The target is chorismate mutase from Silvanigrellaceae.

Target sequence: MLNLNTLRKEIEDIDKLIIECLAKRENISTKIGEIKREMGIQIYDSEREKNLNSYYHELSLKFNLDPEFILKIFKLIIKKSRNVQLKN

Starting binder sequence: NNMTLTDFVIMFLEFMIEDTEQDLEEVEEFLEMDPGNKKIEDLVELIEEFLDELEDKLEEYEEKQ

Computed backbone of the complex, before any changes:
């Protein structure tokens, strides 16, 4: 029999994992932005953004998730990474 | 048919891995343009460590299915 406290803990562990991954992703994006500025490389990459949209659309179908909801989440994540790279 | 929390985590980790692999490819190109740059070398190592963590976590959750 599932215990409500066990389910709450599982959700909390998942939330922590997601937040930790997003934090590490942001740290990497910051460092990439620094290197791009030092090398004079343009930060915006429209081809990469197109590839990511296709990827999580495929994932939404694979897992029978609402594509509109998933696209909104990952667009925010991608936009944040771009903004972090642009920070100066 | 039924999506579980495990399915969502697997989807998230697969996204993170693909995204991080693209970062690694890009940063490796930067290193080719400026060989021996310690700052870029350190970033490659950081990205590789993150990929290892993501892949380990993905394997952990795939075993729960």
């Amino acid at each position: 029999m599932l215990n409500l406290n066990t389910l709450r803990k599982e959700i909390e562990d998942i939330d922590k994992l997601i937040i930790e991954c997003l934090a590490k992703r942001e740290n990497i994006s910051t460092k990439i932005g620094e290197i791009k500025r030092e090398m004079g490389i343009q930060i915006y990459d429209s081809e990469r953004e197109k590839n990511l949209n296709s990827y999580y659309h495929e994932l939404s179908l694979k897992f029978n998730l609402d594509p509109e909801f998933i696209l909104k989440i990952f667009k925010l994540i991608i936009k944040k990474s771009r903004n972090v790279q642009l920070k100066n | 048919n039924n999506m579980t929390l495990t399915d969502f985590v697997i989807m998230f980790l697969e996204f993170m891995i693909e995204d991080t692999e693209q970062d690694l490819e890009e940063v490796e190109e930067f290193l080719e343009m400026d060989p021996g740059n310690k700052k870029i070398e350190d970033l490659v190592e950081l990205i590789e460590e993150f990929l290892d963590e993501l892949e380990d976590k993905l394997e952990e959750y795939e075993e729960k299915q």

All structures and changes in binding described here are computed predictions, with no measurement to confirm them.

The first design makes the binder replacements M33K and E41K, and predicted binding is essentially unchanged. K33 rests against target M39 as the methionine does, probably because lysine also has a long hydrocarbon stem. Binder position 41 makes no lasting contact with the target with either charge. The starting sequence remains the incumbent, the best design so far and the basis for the next.

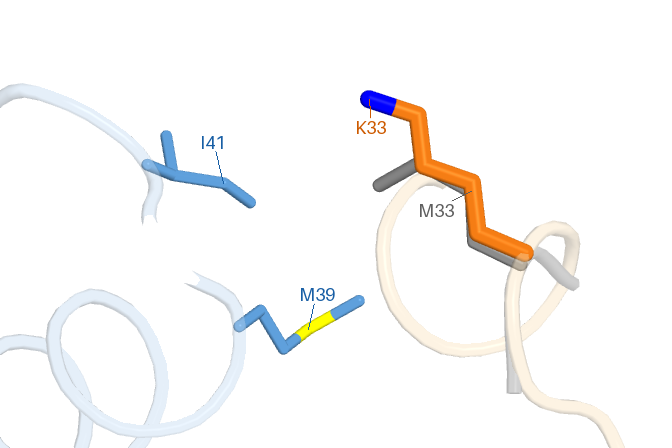
Binder replacement M33K is shown with the old side chain in gray, the new one in orange, and target M39 and I41 in blue. The close-ups each come from a single predicted structure, whose polar contacts are dashed; the text goes by what most predictions agree on, which may be fewer bonds.

With E18D and K39R, the modelled interaction gets stronger. In the binder's first helix, the shorter D18 leaves target Y55 and only grazes Y56. In its second helix, R39 keeps the salt bridge to target E38 but not to E34. These local contacts do not explain the gain, which may come from packing elsewhere: binder F15 now reaches target L52 and I78, and binder F50 reaches target R25. Both replacements enter the incumbent.

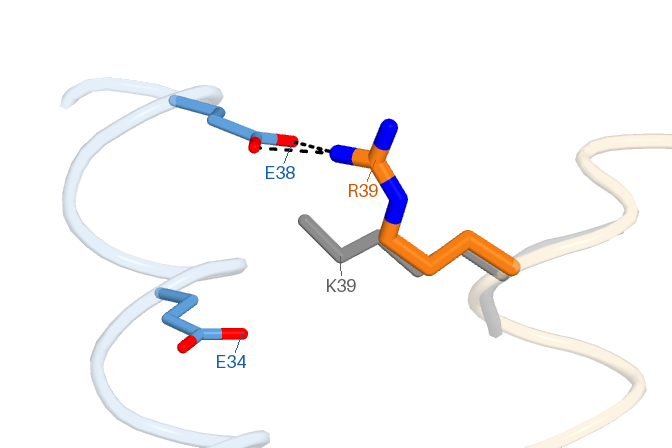
Binder K39R is shown with target E34 and E38.

The pair E26W and L43M is predicted to weaken binding. Tryptophan lies against target K36 and I41 but cannot reproduce the glutamate's salt bridge to K36. M43 keeps the leucine's target partners, K31, I32 and I35, while nearby binder I40 and L46 lose their hold on target I35 and K31, respectively. Either the missing charge pair or the disturbed packing could be responsible, and the incumbent stands.

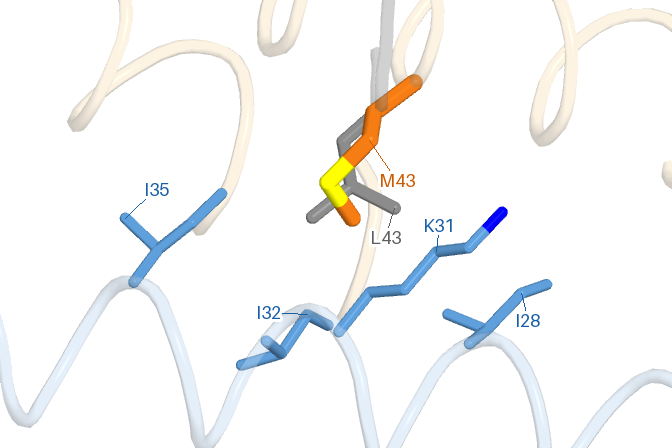
Binder L43M appears with target I28, K31, I32 and I35.

A design with E14N and R39K comes out level in the prediction. Binder position 14 only skims the target near Y56, as either glutamate or asparagine. K39 forms salt bridges with target E34 and E38, suggesting that either positive side chain suits this acidic patch. Neither replacement is kept.

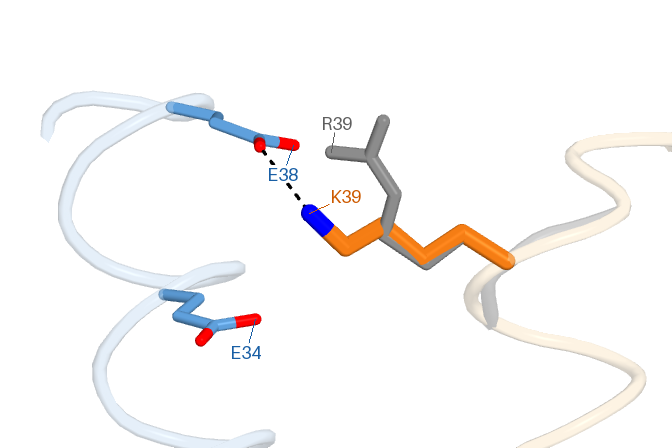
Binder R39K is drawn beside target E34 and E38.

Combining R39K with L46E leaves the modelled interaction about as strong. Lysine again pairs with target E34 and E38. E46 gives up the leucine's contact with target I28, but hydrogen-bonds to target N27 and forms a salt bridge with K31. Polar contacts plausibly offset the lost packing, and the incumbent is retained.

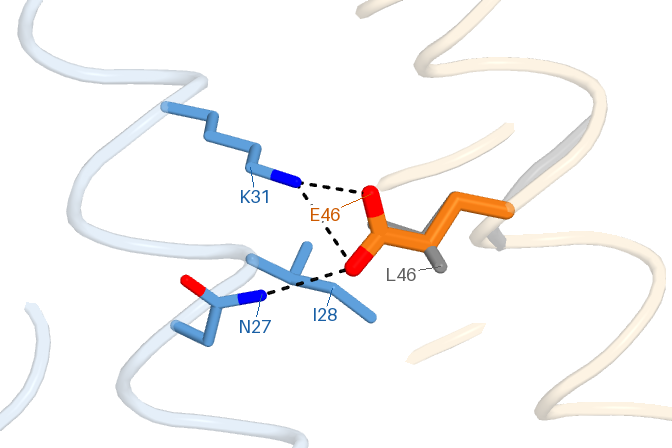
Binder L46E is shown with target N27, I28 and K31.

The replacements M3V and E53L have little predicted effect. Position 3, in a binder loop, does not engage the target with either residue. L53 exchanges a salt bridge to target K24 for nonpolar contact with the same lysine, whose side chain offers both a charged tip and a greasy stem. The incumbent stays.

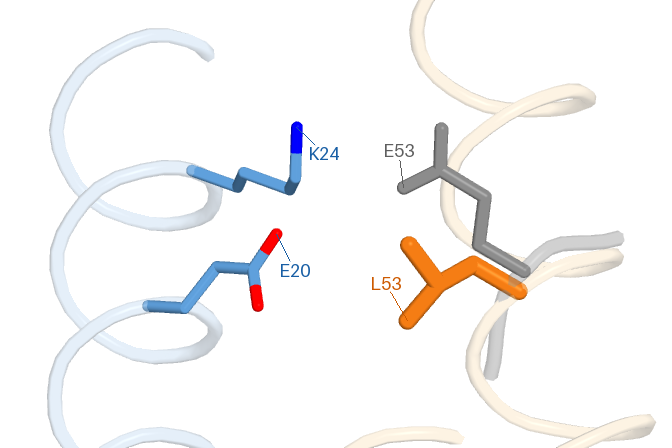
Binder E53L appears beside target E20 and K24.

The design carrying F12A and E26K is a much poorer predicted binder. Alanine loses the phenyl ring's contacts with target I18, C21 and L22, and neighboring binder F15 parts from target I77 and I78. K26 turns an attraction to target K36 into a likely repulsion from both K36 and R48. Each change is plausibly harmful, but their shares cannot be separated. Both are discarded.

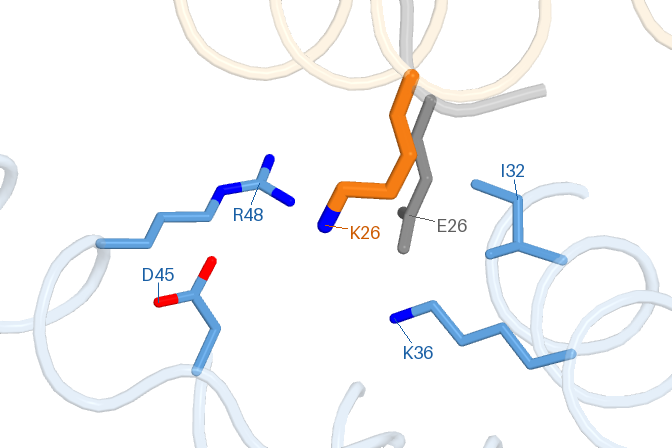
Binder E26K is drawn with target I32, K36, D45 and R48.

With F15R and F50W, the design comes out behind in the prediction. Arginine hydrogen-bonds to target Y56 and still meets F74, but loses target L52, I77 and I78, a hydrophobic surface that probably suits a charge poorly. W50 shifts from target R25 and I28 toward E20, and the salt bridge between binder E53 and target K24 disappears. Either replacement may contribute, and the incumbent keeps both phenylalanines.

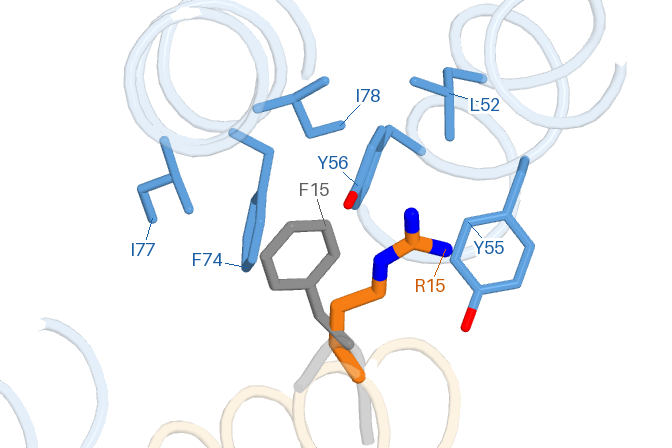
Binder F15R is shown among target L52, Y55, Y56, F74, I77 and I78.

Together, M11L and E14I are predicted to strengthen binding. Leucine retains the methionine's contacts with target L59, F63, I70 and F74 and adds Y56 and S60, while binder F8 gains target I18. Binder I14 makes only glancing contact, like the glutamate, but removes a charge beside target Y55, Y56 and L59. The pair may match this largely nonpolar region better, although neither can be credited alone. This design becomes the incumbent.

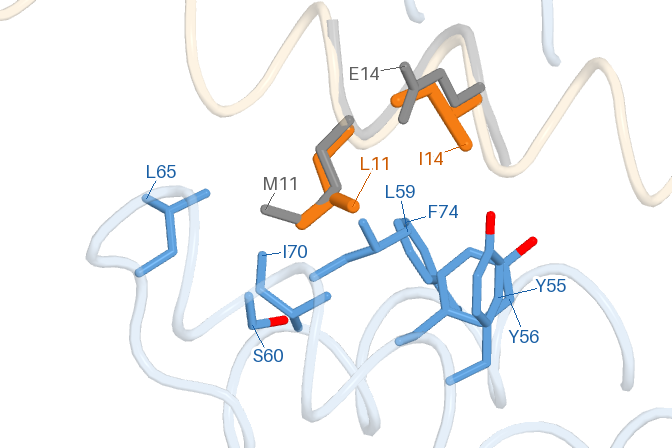
Binder M11L and E14I appear with target Y55, Y56, L59, S60, L65, I70 and F74.

A design with R39K and L46G is a comparable predicted binder. Lysine preserves the salt bridges that arginine makes with target E34 and E38 in the current incumbent. Glycine removes the side chain that meets target I28 and K31, and it generally destabilizes helices, so the even result suggests that binder position 46 contributes little. The incumbent is unchanged.

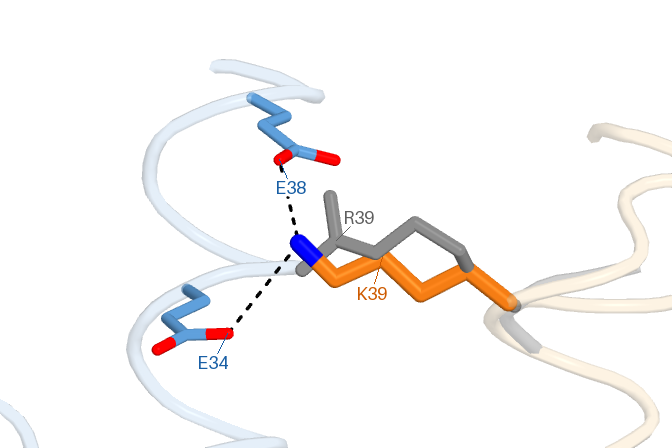
Target E34 and E38 are shown with binder R39K.

With L5Q and L11T, the modelled interaction holds steady. Near the start of the binder's first helix, Q5 settles against target I11, whereas leucine only brushes that region. The smaller T11 keeps target L59 and F74 but loses the leucine's other partners. New contacts may compensate, as binder I14 meets target L59 and binder E26 pairs with target R48. Neither replacement is carried forward.

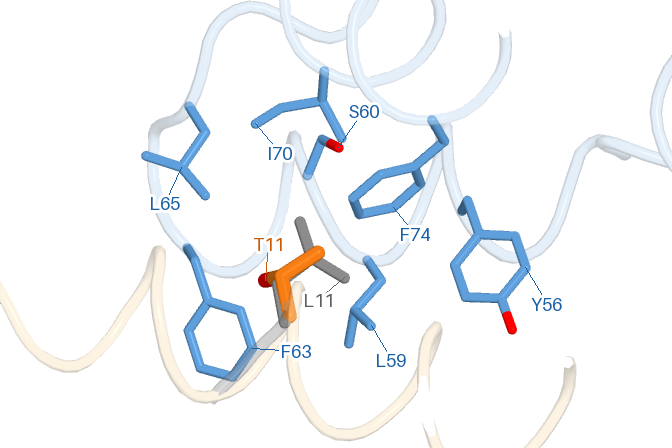
Binder L11T is drawn among target Y56, L59, S60, F63, L65, I70 and F74.

The pair D7N and D19T comes out ahead in the prediction. N7 stays against target F63 and adds a hydrogen bond to its backbone; an amide can donate such a bond, whereas a carboxylate cannot. T19 trades salt bridges with target R25 and R48 for a hydrogen bond to R25. Binder F8 and L11 also reach target L65, so closer seating at this end of the helix may outweigh the lost charge pairs. Both replacements join the incumbent.

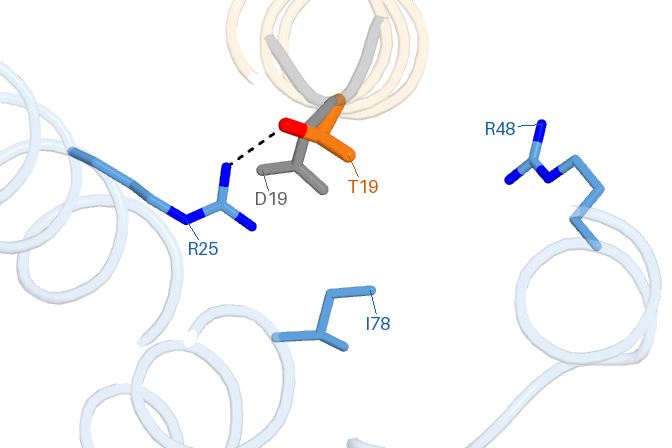
Binder D19T appears with target R25, R48 and I78.

Introducing T6I and L46E makes no clear difference to predicted binding. Binder position 6 stays out of the interface. E46 again loses target I28 and gains a salt bridge with target K31, apparently an even exchange. The incumbent stands.

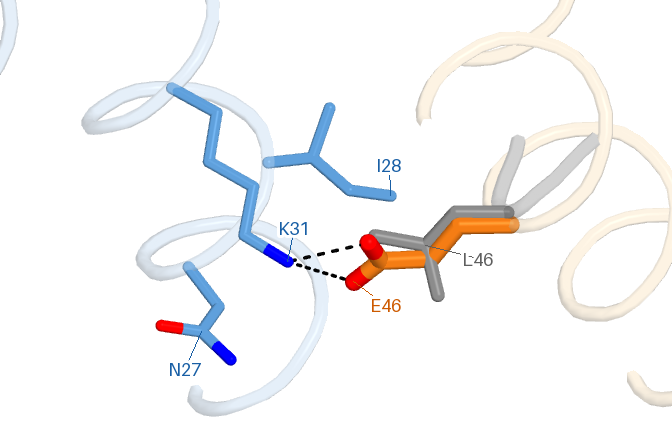
Target N27, I28 and K31 are drawn with binder L46E.

The design with M16V and I40E roughly ties the incumbent in the prediction and is set aside. The shorter V16 loses target C21 and scarcely reaches R25. E40 only skirts target I35 and M39, whereas isoleucine sits against I35. The contacts do not explain why these losses cost so little.

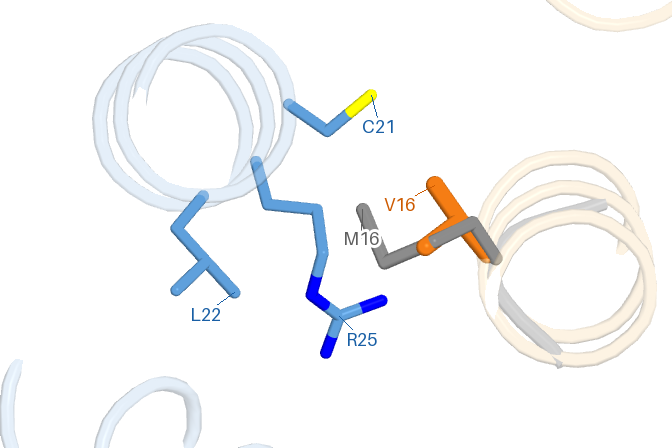
Binder M16V is shown beside target C21, L22 and R25.

With L11V and K57M, predicted binding stays about the same. Valine holds target L59, F63, L65 and F74 while releasing Y56, S60 and I70, and binder I14 again picks up target L59. On the second helix, M57 keeps target L17 and adds C21. A smaller residue at binder position 11 seems tolerable, but the incumbent remains.

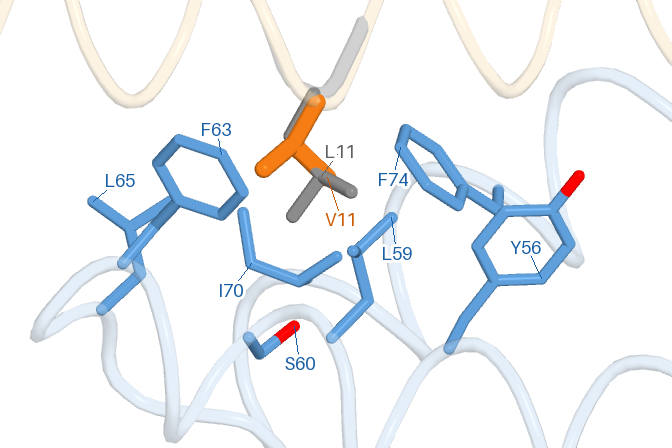
Binder L11V appears among target Y56, L59, S60, F63, L65, I70 and F74.

The replacements I10V and L11W make the modelled interaction far weaker. V10 preserves the contact with target F63. Tryptophan keeps target L59, L65 and I70 but, despite its size, loses Y56, S60, F63 and F74. Its rigid ring is probably too bulky for a site that accepts leucine, valine and threonine, although a contribution from I10V cannot be excluded. Both are dropped.

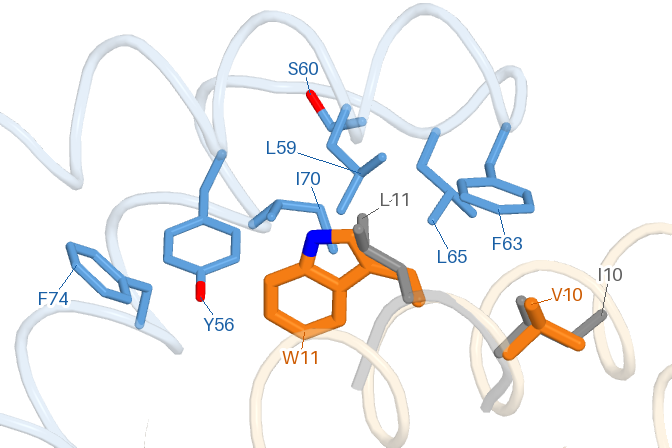
Binder L11W and I10V are drawn with target Y56, L59, S60, F63, L65, I70 and F74.

A design carrying E53F and E63A is predicted to bind about as well as the incumbent. F53 gives up the salt bridge to target K24 and lies against target L17 and E20, again suggesting that this charge pair is replaceable. Binder position 63, late in the second helix, has no persistent target partner before or after. Neither replacement is adopted.

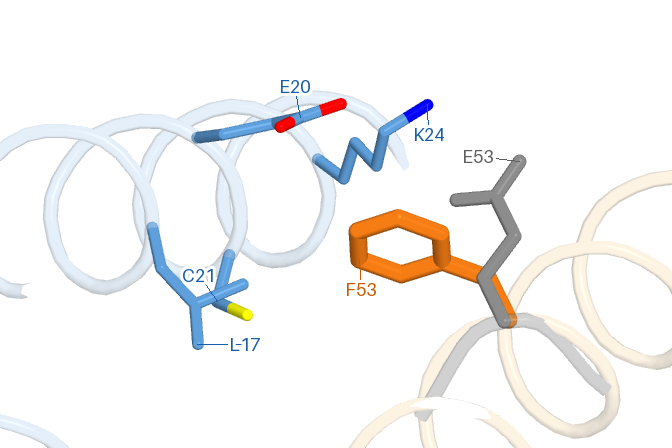
Binder E53F is shown with target L17, E20, C21 and K24.

With Q22A and F30W, the prediction shows no appreciable change. A22 touches target R48, which the incumbent's glutamine does not steadily do. W30 keeps target I35, K36 and I41 and gains I32, but both it and binder M33 lose target M39. The larger ring seems to redistribute the packing, and the incumbent is kept.

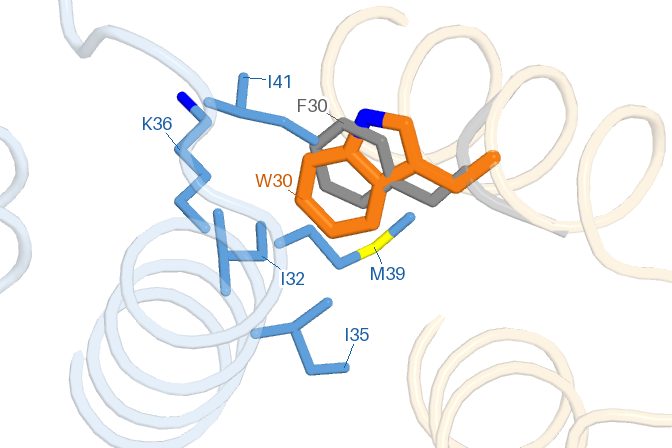
Binder F30W appears with target I32, I35, K36, M39 and I41.

The best design overall carries D7N, M11L, E14I, E18D, D19T and K39R, and is a far better predicted binder than the start, with a confidently modelled interface.

Final binder sequence: NNMTLTNFVILFLIFMIDTTEQDLEEVEEFLEMDPGNKRIEDLVELIEEFLDELEDKLEEYEEKQ

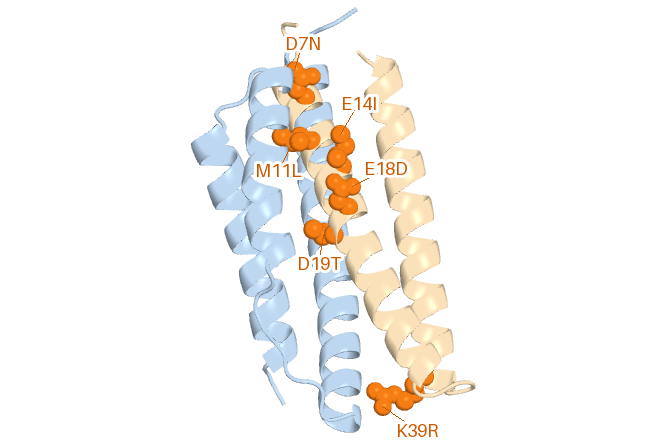
The whole final complex is shown with the target in pale blue, the binder in pale orange, and side chains that differ from the start as orange spheres.

Against this target, the predictions favor a hydrophobic face on the binder's first helix. Binder position 11 suits a compact side chain such as leucine against target L59, F63, I70 and F74. Phenylalanine suits binder position 12, against target I18, C21 and L22, and position 15, against target Y56, F74, I77 and I78. Binder F30 and F50 extend the aromatic packing toward target I35 and I28, respectively. Around this core, the favored binder has an acid at 26 facing target K36 and either arginine or lysine at 39 facing target E34 and E38. It also has a nonpolar residue at 14 and hydrogen bonds from N7, D18 and T19 to target F63, Y56 and R25, respectively. Binder positions 46 and 53 accept varied chemistry.

Because the replacements come in pairs, the roles of individual residues are inferences. With that caution, the predictions argue most strongly against a bulky ring at binder position 11, a truncated side chain at 12 and a reversed charge at 26, and also against a charge at 15 or a tryptophan in place of the acid at 26.